# Designing a minibinder for an archaeal Hsp20 protein

The target is an Hsp20/alpha crystallin family protein from Desulfurococcaceae.

Target sequence: MTSDEGPLDRLFKRIEKAMREIEEAVTREVERAIKELKHEEREVRVFAESIEPLYTMRDLGDRIVIYVDIPYADTEKVNVWFEDNVMYVKAKLRSRLDIGKWSERYRGVEVEEYNLSITLPIRPRPEKTTIRVKRGVLEVVIYK

Starting binder: MMSEEEKYRKIRLEMYEEYLKRLLKRFEREGRDEEAEEVREILEILENIDVSSEEAKKLADYMIFYIFILENQ

Predicted complex (target, then binder):
Amino acid sequence: MTSDEGPLDRLFKRIEKAMREIEEAVTREVERAIKELKHEEREVRVFAESIEPLYTMRDLGDRIVIYVDIPYADTEKVNVWFEDNVMYVKAKLRSRLDIGKWSERYRGVEVEEYNLSITLPIRPRPEKTTIRVKRGVLEVVIYK
Amino acid sequence: MMSEEEKYRKIRLEMYEEYLKRLLKRFEREGRDEEAEEVREILEILENIDVSSEEAKKLADYMIFYIFILENQ
């Protein structure tokens, strides 16, 4: 048993620790309500922060498809826009995440949103571009 | 064949794999050997994981936060 700990088990233990911290962030609504009643200071929360989400771009010949990973994003608060050949994404999380519980480096920081800008190999035309969010993934299709 | 959920889960796992390969090269270049070894272990997991498994579901849901922490240690 103790000698059977593999890399998958170690990875999931680290993920499980992060999961508990996310679960605590979800229950912060109760803490915030208590703090509002007690008028407690939020002095350790210095900055709202953004995360650059992961993305991949695939050239399928007749179109370019961009996938952006935005787990926990509020699908009604995903904004995608273009300036020339640059795509911008700003997507709010459904709730703020206190990442200071995962890393001392980020003490007092809460993540509120994803923020991304990427240079496209072509200039998108609005009539040839589709944007949708499915299963925590933003999908942008740009026909050439 | 593949469900819509499995399609997007595969895409997300491929994103993580692609990014972790770049992160591995960075850690090797910087001499961060312990972090590089951890990334190699994660990459082997991702290369062999069954997209339909419960493990794949958990990885797709949480990996971006783990990567963020790992990168910014």

All structures and binding outcomes here are computed predictions, and none has been measured in an experiment.

1. On this prediction, Y19K in the binder's first helix would make binding stronger. Tyr19 packs against target Leu54, and lysine does the same, presumably through its hydrocarbon stem. The ring seems dispensable, though the contacts don't explain the gain. This mutant becomes the parent.

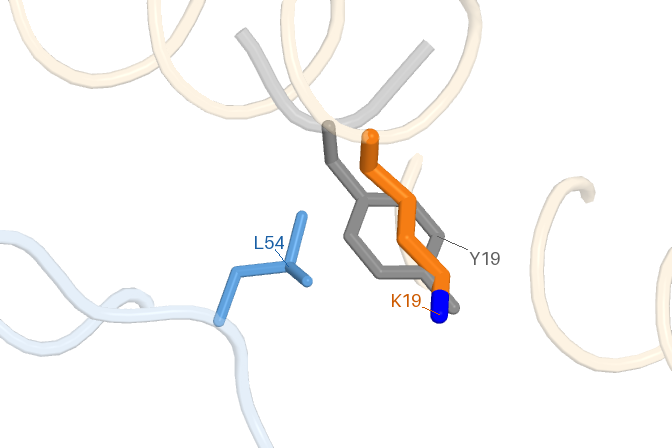
Y19K beside target Leu54, with the old side chain in gray, the new one in orange and target residues in blue. Only one of the repeated predictions is pictured each time, with dashes for its possible hydrogen bonds; the text follows the consensus of the predictions, so the two can differ.

2. Here I42Y, in the second helix, is examined. Predicted binding is enhanced by it. Both side chains rest on target Leu11, and the broader ring may cover it better. Binder Asp61 also reaches target Tyr72, while binder Tyr66 loses a hydrogen bond to target Arg14. The substitution carries forward.

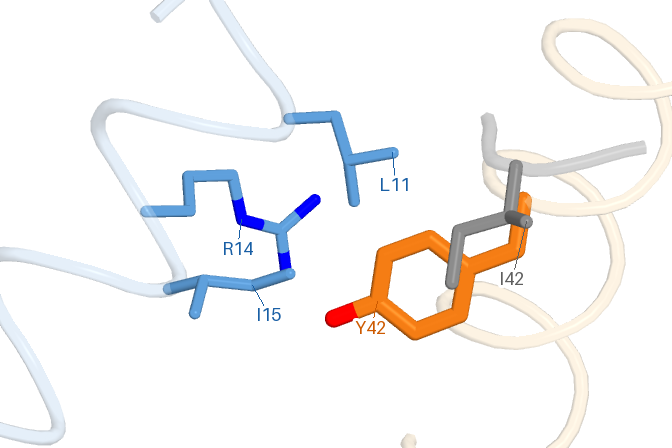
I42Y with target Leu11, Arg14 and Ile15.

3. With M15I in the first helix and I64Q in the third, affinity will probably increase. Ile15 keeps methionine's packing on target Leu54, Tyr55, Thr56 and Tyr67, dropping Asp69. Gln64 touches target Pro53 and Pro71 as isoleucine does, but its amide adds hydrogen bonds to Asp69 and to the backbone of Leu54 and Asp69. Those bonds are a plausible source of the gain, though this mutant cannot separate the substitutions. Both are kept.

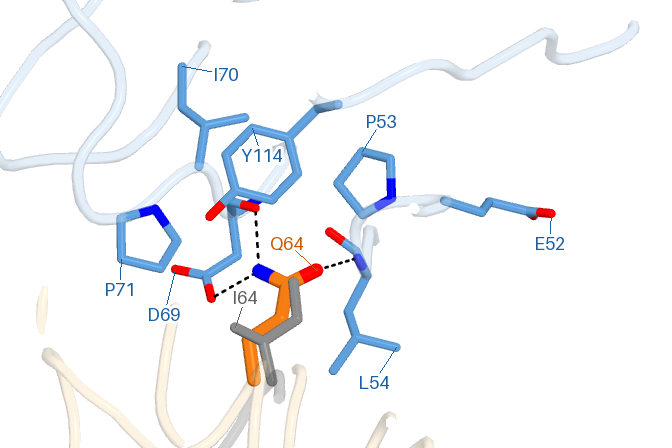
I64Q with target Pro53, Leu54, Asp69 and Pro71.

4. The model suggests that E5D and R12N, both in the first helix, would weaken binding. Asp5 stays against target Arg135 and gains a salt bridge to it, as binder Glu4 loses its own. Arg12 pairs with target Asp69 and lies on Val137, whereas the short, neutral asparagine manages only a hydrogen bond to Asp69. Lost charge and reach may be the cost. The parent stays.

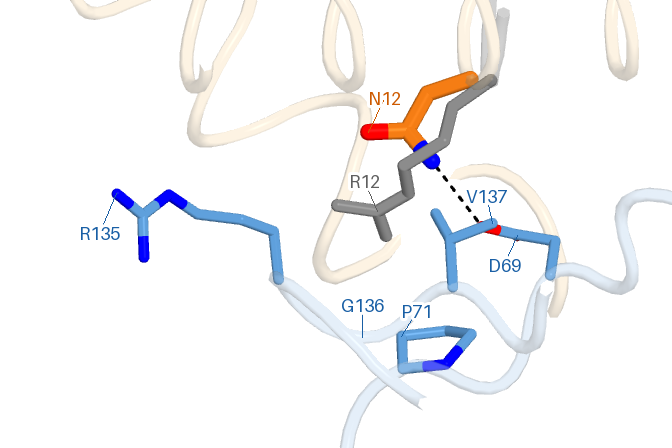
R12N with target Asp69, Arg135 and Val137.

5. Next come L43I in the second helix and F68Y in the third. Predicted binding is essentially unaffected. Neither residue at 43 has a steady contact with the target. Tyr68 retains phenylalanine's packing on target Ile51, Ile99 and Tyr106, and its hydroxyl bonds to Glu49. Neither substitution is kept.

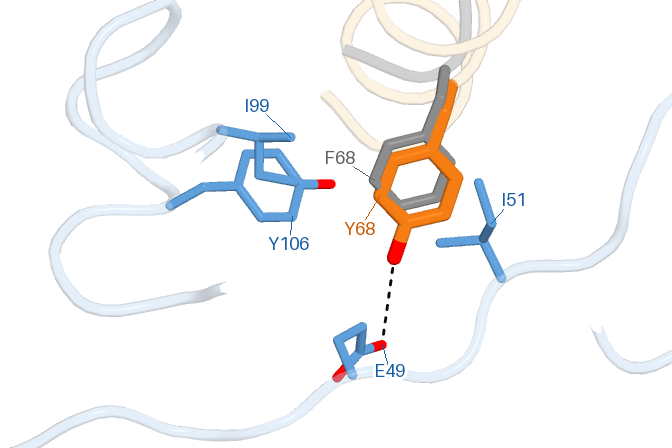
F68Y with target Glu49, Ile51, Ile99 and Tyr106.

6. In the event of F65K, in the third helix, affinity will probably fall sharply. Phe65 sits among target Ile51, Pro71, Tyr72, Leu97, Trp102 and Tyr114, and lysine keeps only Trp102. A slender, charged side chain appears a poor filling for this hydrophobic pocket, so Phe65 stays.

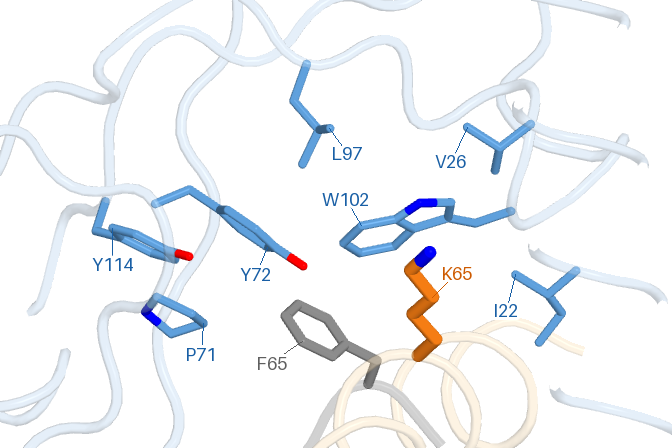
F65K with target Pro71, Tyr72, Leu97, Trp102 and Tyr114.

7. On this prediction, I15T would make binding weaker. Threonine still touches target Leu54, Tyr55 and Thr56 but misses Tyr67, and nearby binder Glu18 loses its hydrogen bond to Thr56. The smaller, more polar residue probably covers this strand surface less well. The parent keeps Ile15.

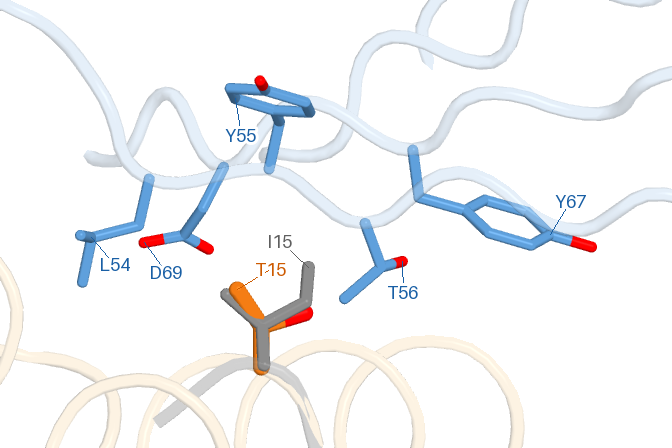
I15T with target Leu54, Tyr55, Thr56 and Tyr67.

8. Here F68Y is examined alone. Modelled binding is about the same. The ring again packs on target Ile51, Ile99 and Tyr106 and adds the hydrogen bond to Glu49. That bond may merely repay the cost of taking both groups out of water. Phe68 remains.

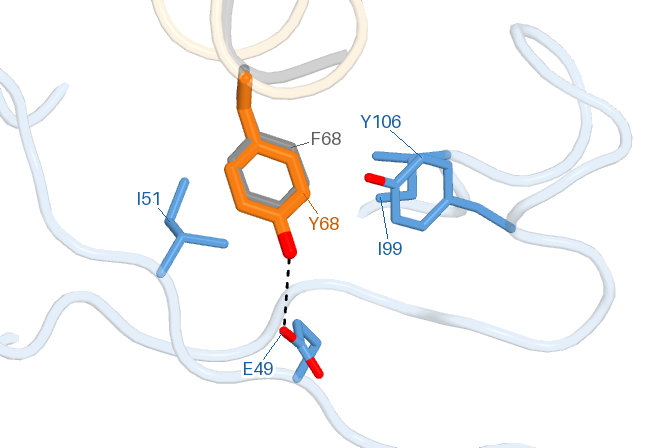
F68Y with target Glu49, Ile51, Ile99 and Tyr106.

9. With R12Y, affinity is expected to drop steeply. The model cannot place this mutant on the target with confidence, so its contacts can't be read. Tyrosine lacks the charge that pairs Arg12 with target Asp69, and its rigid ring may fit poorly beside Val137. It is discarded.

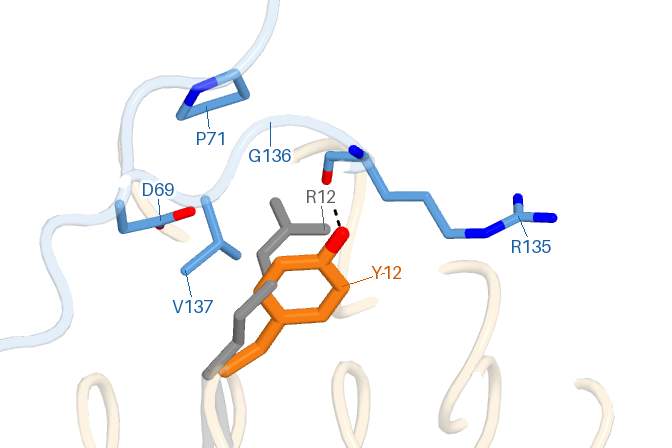
R12Y with target Asp69 and Val137.

10. I15W, together with E41Y in the second helix, would make binding much weaker by this prediction. No reliable bound structure emerges. Tryptophan may be too bulky for Ile15's place against the target strands, and tyrosine cannot replace Glu41's salt bridge to target Arg10. Either could be responsible, and both are dropped.

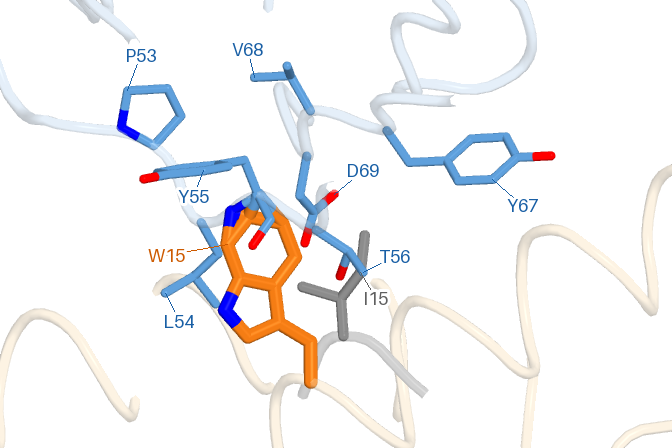
I15W with target Leu54, Tyr55, Thr56 and Tyr67.

11. This mutant combines Y42D with E55V in the third helix. Predicted binding is diminished. In the parent, Tyr42 covers target Leu11 and hydrogen bonds to Arg14. Aspartate forms a salt bridge with Arg14 but leaves Leu11. Val55 touches target Leu8 and Phe12 just as glutamate does, making the lost ring the likelier cause. The parent stands.

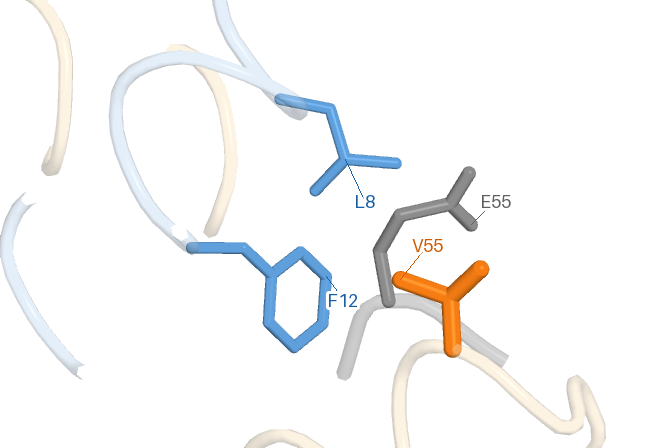
E55V with target Leu8 and Phe12.

12. In the event of K7N, in the first helix, affinity will probably stay put. Neither lysine nor asparagine holds a steady contact with the target. Binder Tyr8 loses its hydrogen bond to target Glu139 and other contacts shift, with little net effect. Lys7 is retained.

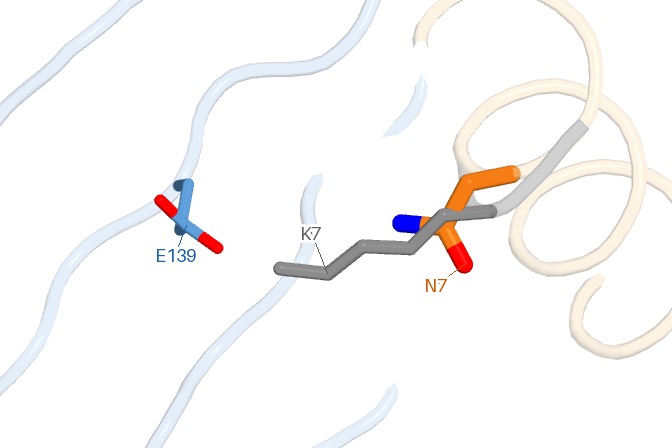
K7N near target Glu139.

13. On this prediction, I11L and E18Y in the first helix would make binding far weaker. Leu11 packs on target Tyr67 as isoleucine does, but binder Ile15 loses touch with that ring. Tyr18 gives up glutamate's hydrogen bond to target Thr56 and finds no lasting partner. Both substitutions may unsettle this stretch of helix, and neither is kept.

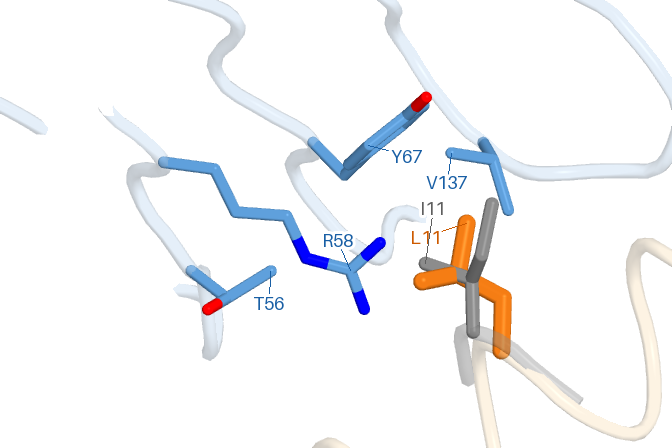
I11L with target Thr56, Arg58, Tyr67 and Val137.

14. Here Q64M is examined. Computed binding is reduced by it. Methionine packs against target Ile51, Leu54, Pro71 and Tyr114, but cannot reproduce glutamine's hydrogen bonds to Leu54 and Asp69. As the only substitution, it suggests that satisfying those polar groups is worth more than hydrophobic contact here. Gln64 stays.

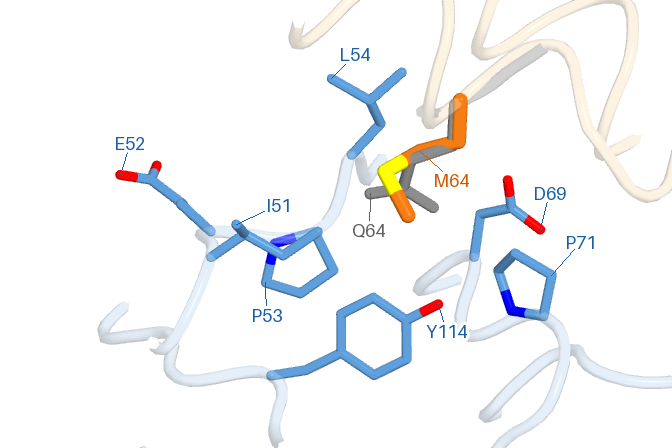
Q64M with target Ile51, Leu54, Asp69, Pro71 and Tyr114.

15. With I15F and the third-helix substitution I69H, affinity will probably decrease greatly. The model finds no convincing arrangement of the complex. A ring at 15 may again crowd the target strands, while histidine puts a polar group where Ile69 meets target Trp102 and Ser103. The effects can't be separated, and the parent is unchanged.

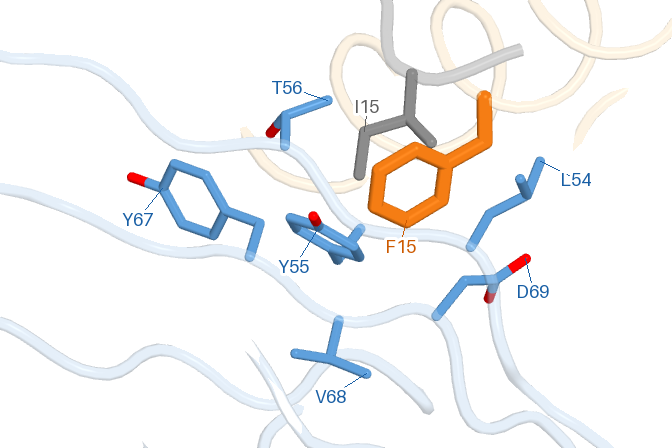
I15F with target Leu54, Tyr55, Thr56 and Tyr67.

16. E14D in the first helix and I67V in the third would, as modelled, weaken binding. Each shortens a side chain by one carbon. Asp14 only grazes target Arg58, where glutamate makes a salt bridge, while Val67 still packs on target Leu54. Lost reach at 14 is the more visible explanation. Neither carries forward.

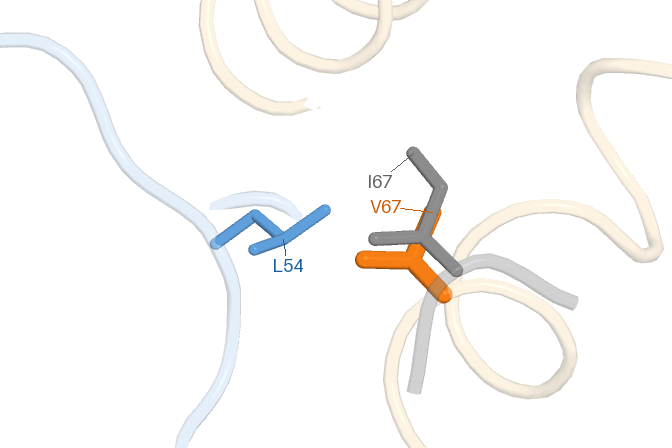
I67V beside target Leu54.

17. Here Q64I and I69L are examined together. Predicted binding is greatly diminished. Returning to isoleucine at 64 preserves packing on target Leu54 and Pro71 but removes the hydrogen bonds, as methionine does. Leu69 stays on target Trp102 and trades Ser103 for Tyr106. The missing amide probably contributes, though Leu69 may add to the loss. Both are dropped.

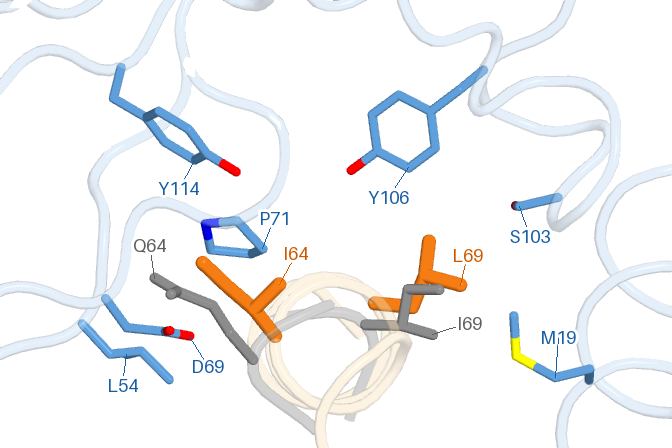
Q64I and I69L with target Leu54, Asp69, Pro71, Ser103 and Tyr106.

18. In the event of R12W plus Q73T, at the binder's C-terminus, affinity will probably plunge. The predicted complex is too uncertain to interpret. Gln73 only brushes target Ser103 and Arg105, so suspicion falls on losing Arg12's salt bridge to target Asp69, especially as tyrosine alone at 12 fares similarly. The parent stays.

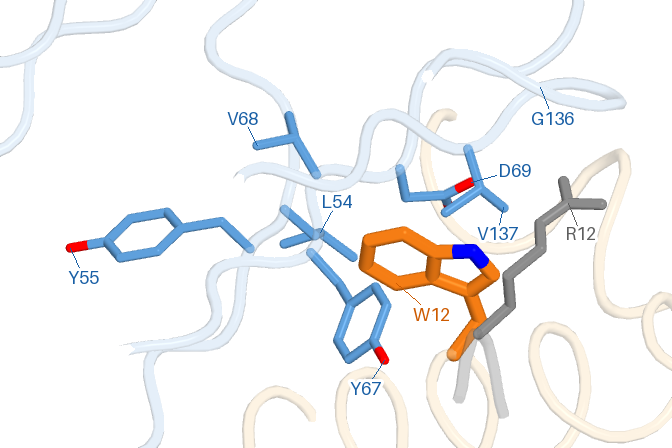
R12W with target Tyr67, Asp69 and Val137.

19. On this prediction, I49V in a binder loop and Q73N would make binding stronger. Neither residue at 49 steadily contacts the target. Asn73 turns glutamine's glancing contact into a hydrogen bond with target Arg105, and binder Asp61 and Tyr62 gain backbone hydrogen bonds with target Tyr72 and Trp102, respectively. The third helix may be better seated, though neither substitution can take sole credit. Both are kept.

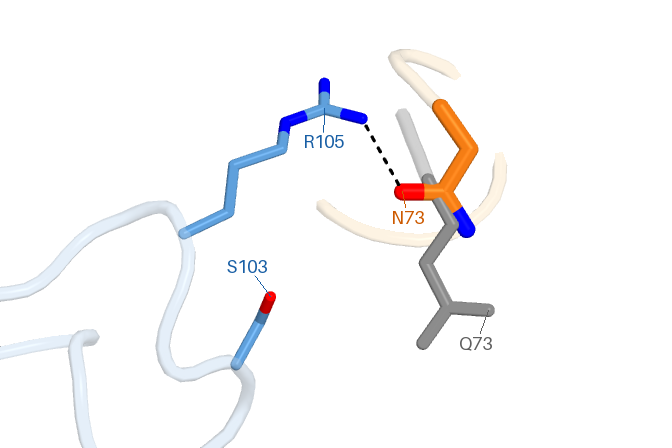
Q73N with target Ser103 and Arg105.

Mutant 19 is the best design overall, carrying M15I, Y19K, I42Y, I49V, I64Q and Q73N. Its interface is modelled with confidence, and it is predicted to bind far better than the starting design.

Final binder: MMSEEEKYRKIRLEIYEEKLKRLLKRFEREGRDEEAEEVREYLEILENVDVSSEEAKKLADYMQFYIFILENN

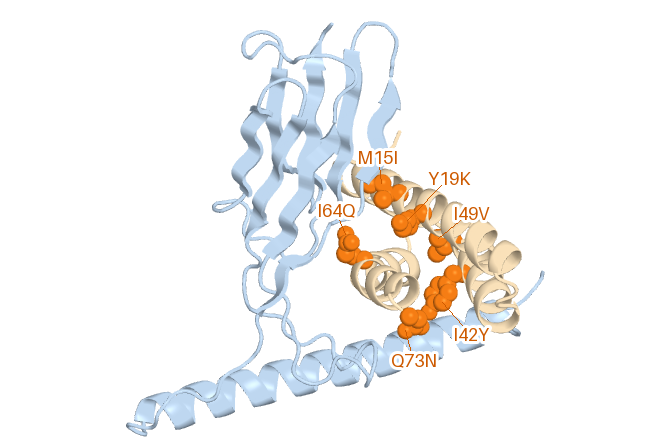
The final complex, with the target in pale blue, the binder in pale orange and side chains that differ from the start as orange spheres.

What does this target want from a binder? On the third helix, the predictions favor a hydrophobic ring at 65, filling the pocket around target Tyr72, Leu97 and Trp102, and glutamine at 64 to hydrogen bond with target Leu54 and Asp69. Position 68 accepts phenylalanine or tyrosine, and the best design keeps Ile69 against target Trp102.

On the first helix, they favor Arg12 opposite target Asp69 and a medium-sized aliphatic residue such as isoleucine at 15. Glu14 and Glu18, which reach target Arg58 and Thr56, look worth keeping, although each is changed only in combination. Lysine is preferred to tyrosine at 19. Elsewhere, Tyr42 suits target Leu11, and Asn73 offers a plausible partner for target Arg105.

The predictions argue against lysine at 65, hydrophobic replacements at 64, aromatic rings at 12, threonine at 15 and probably bulky rings there too. An added hydrogen bond or salt bridge is no guarantee of better predicted binding, particularly if it costs existing packing.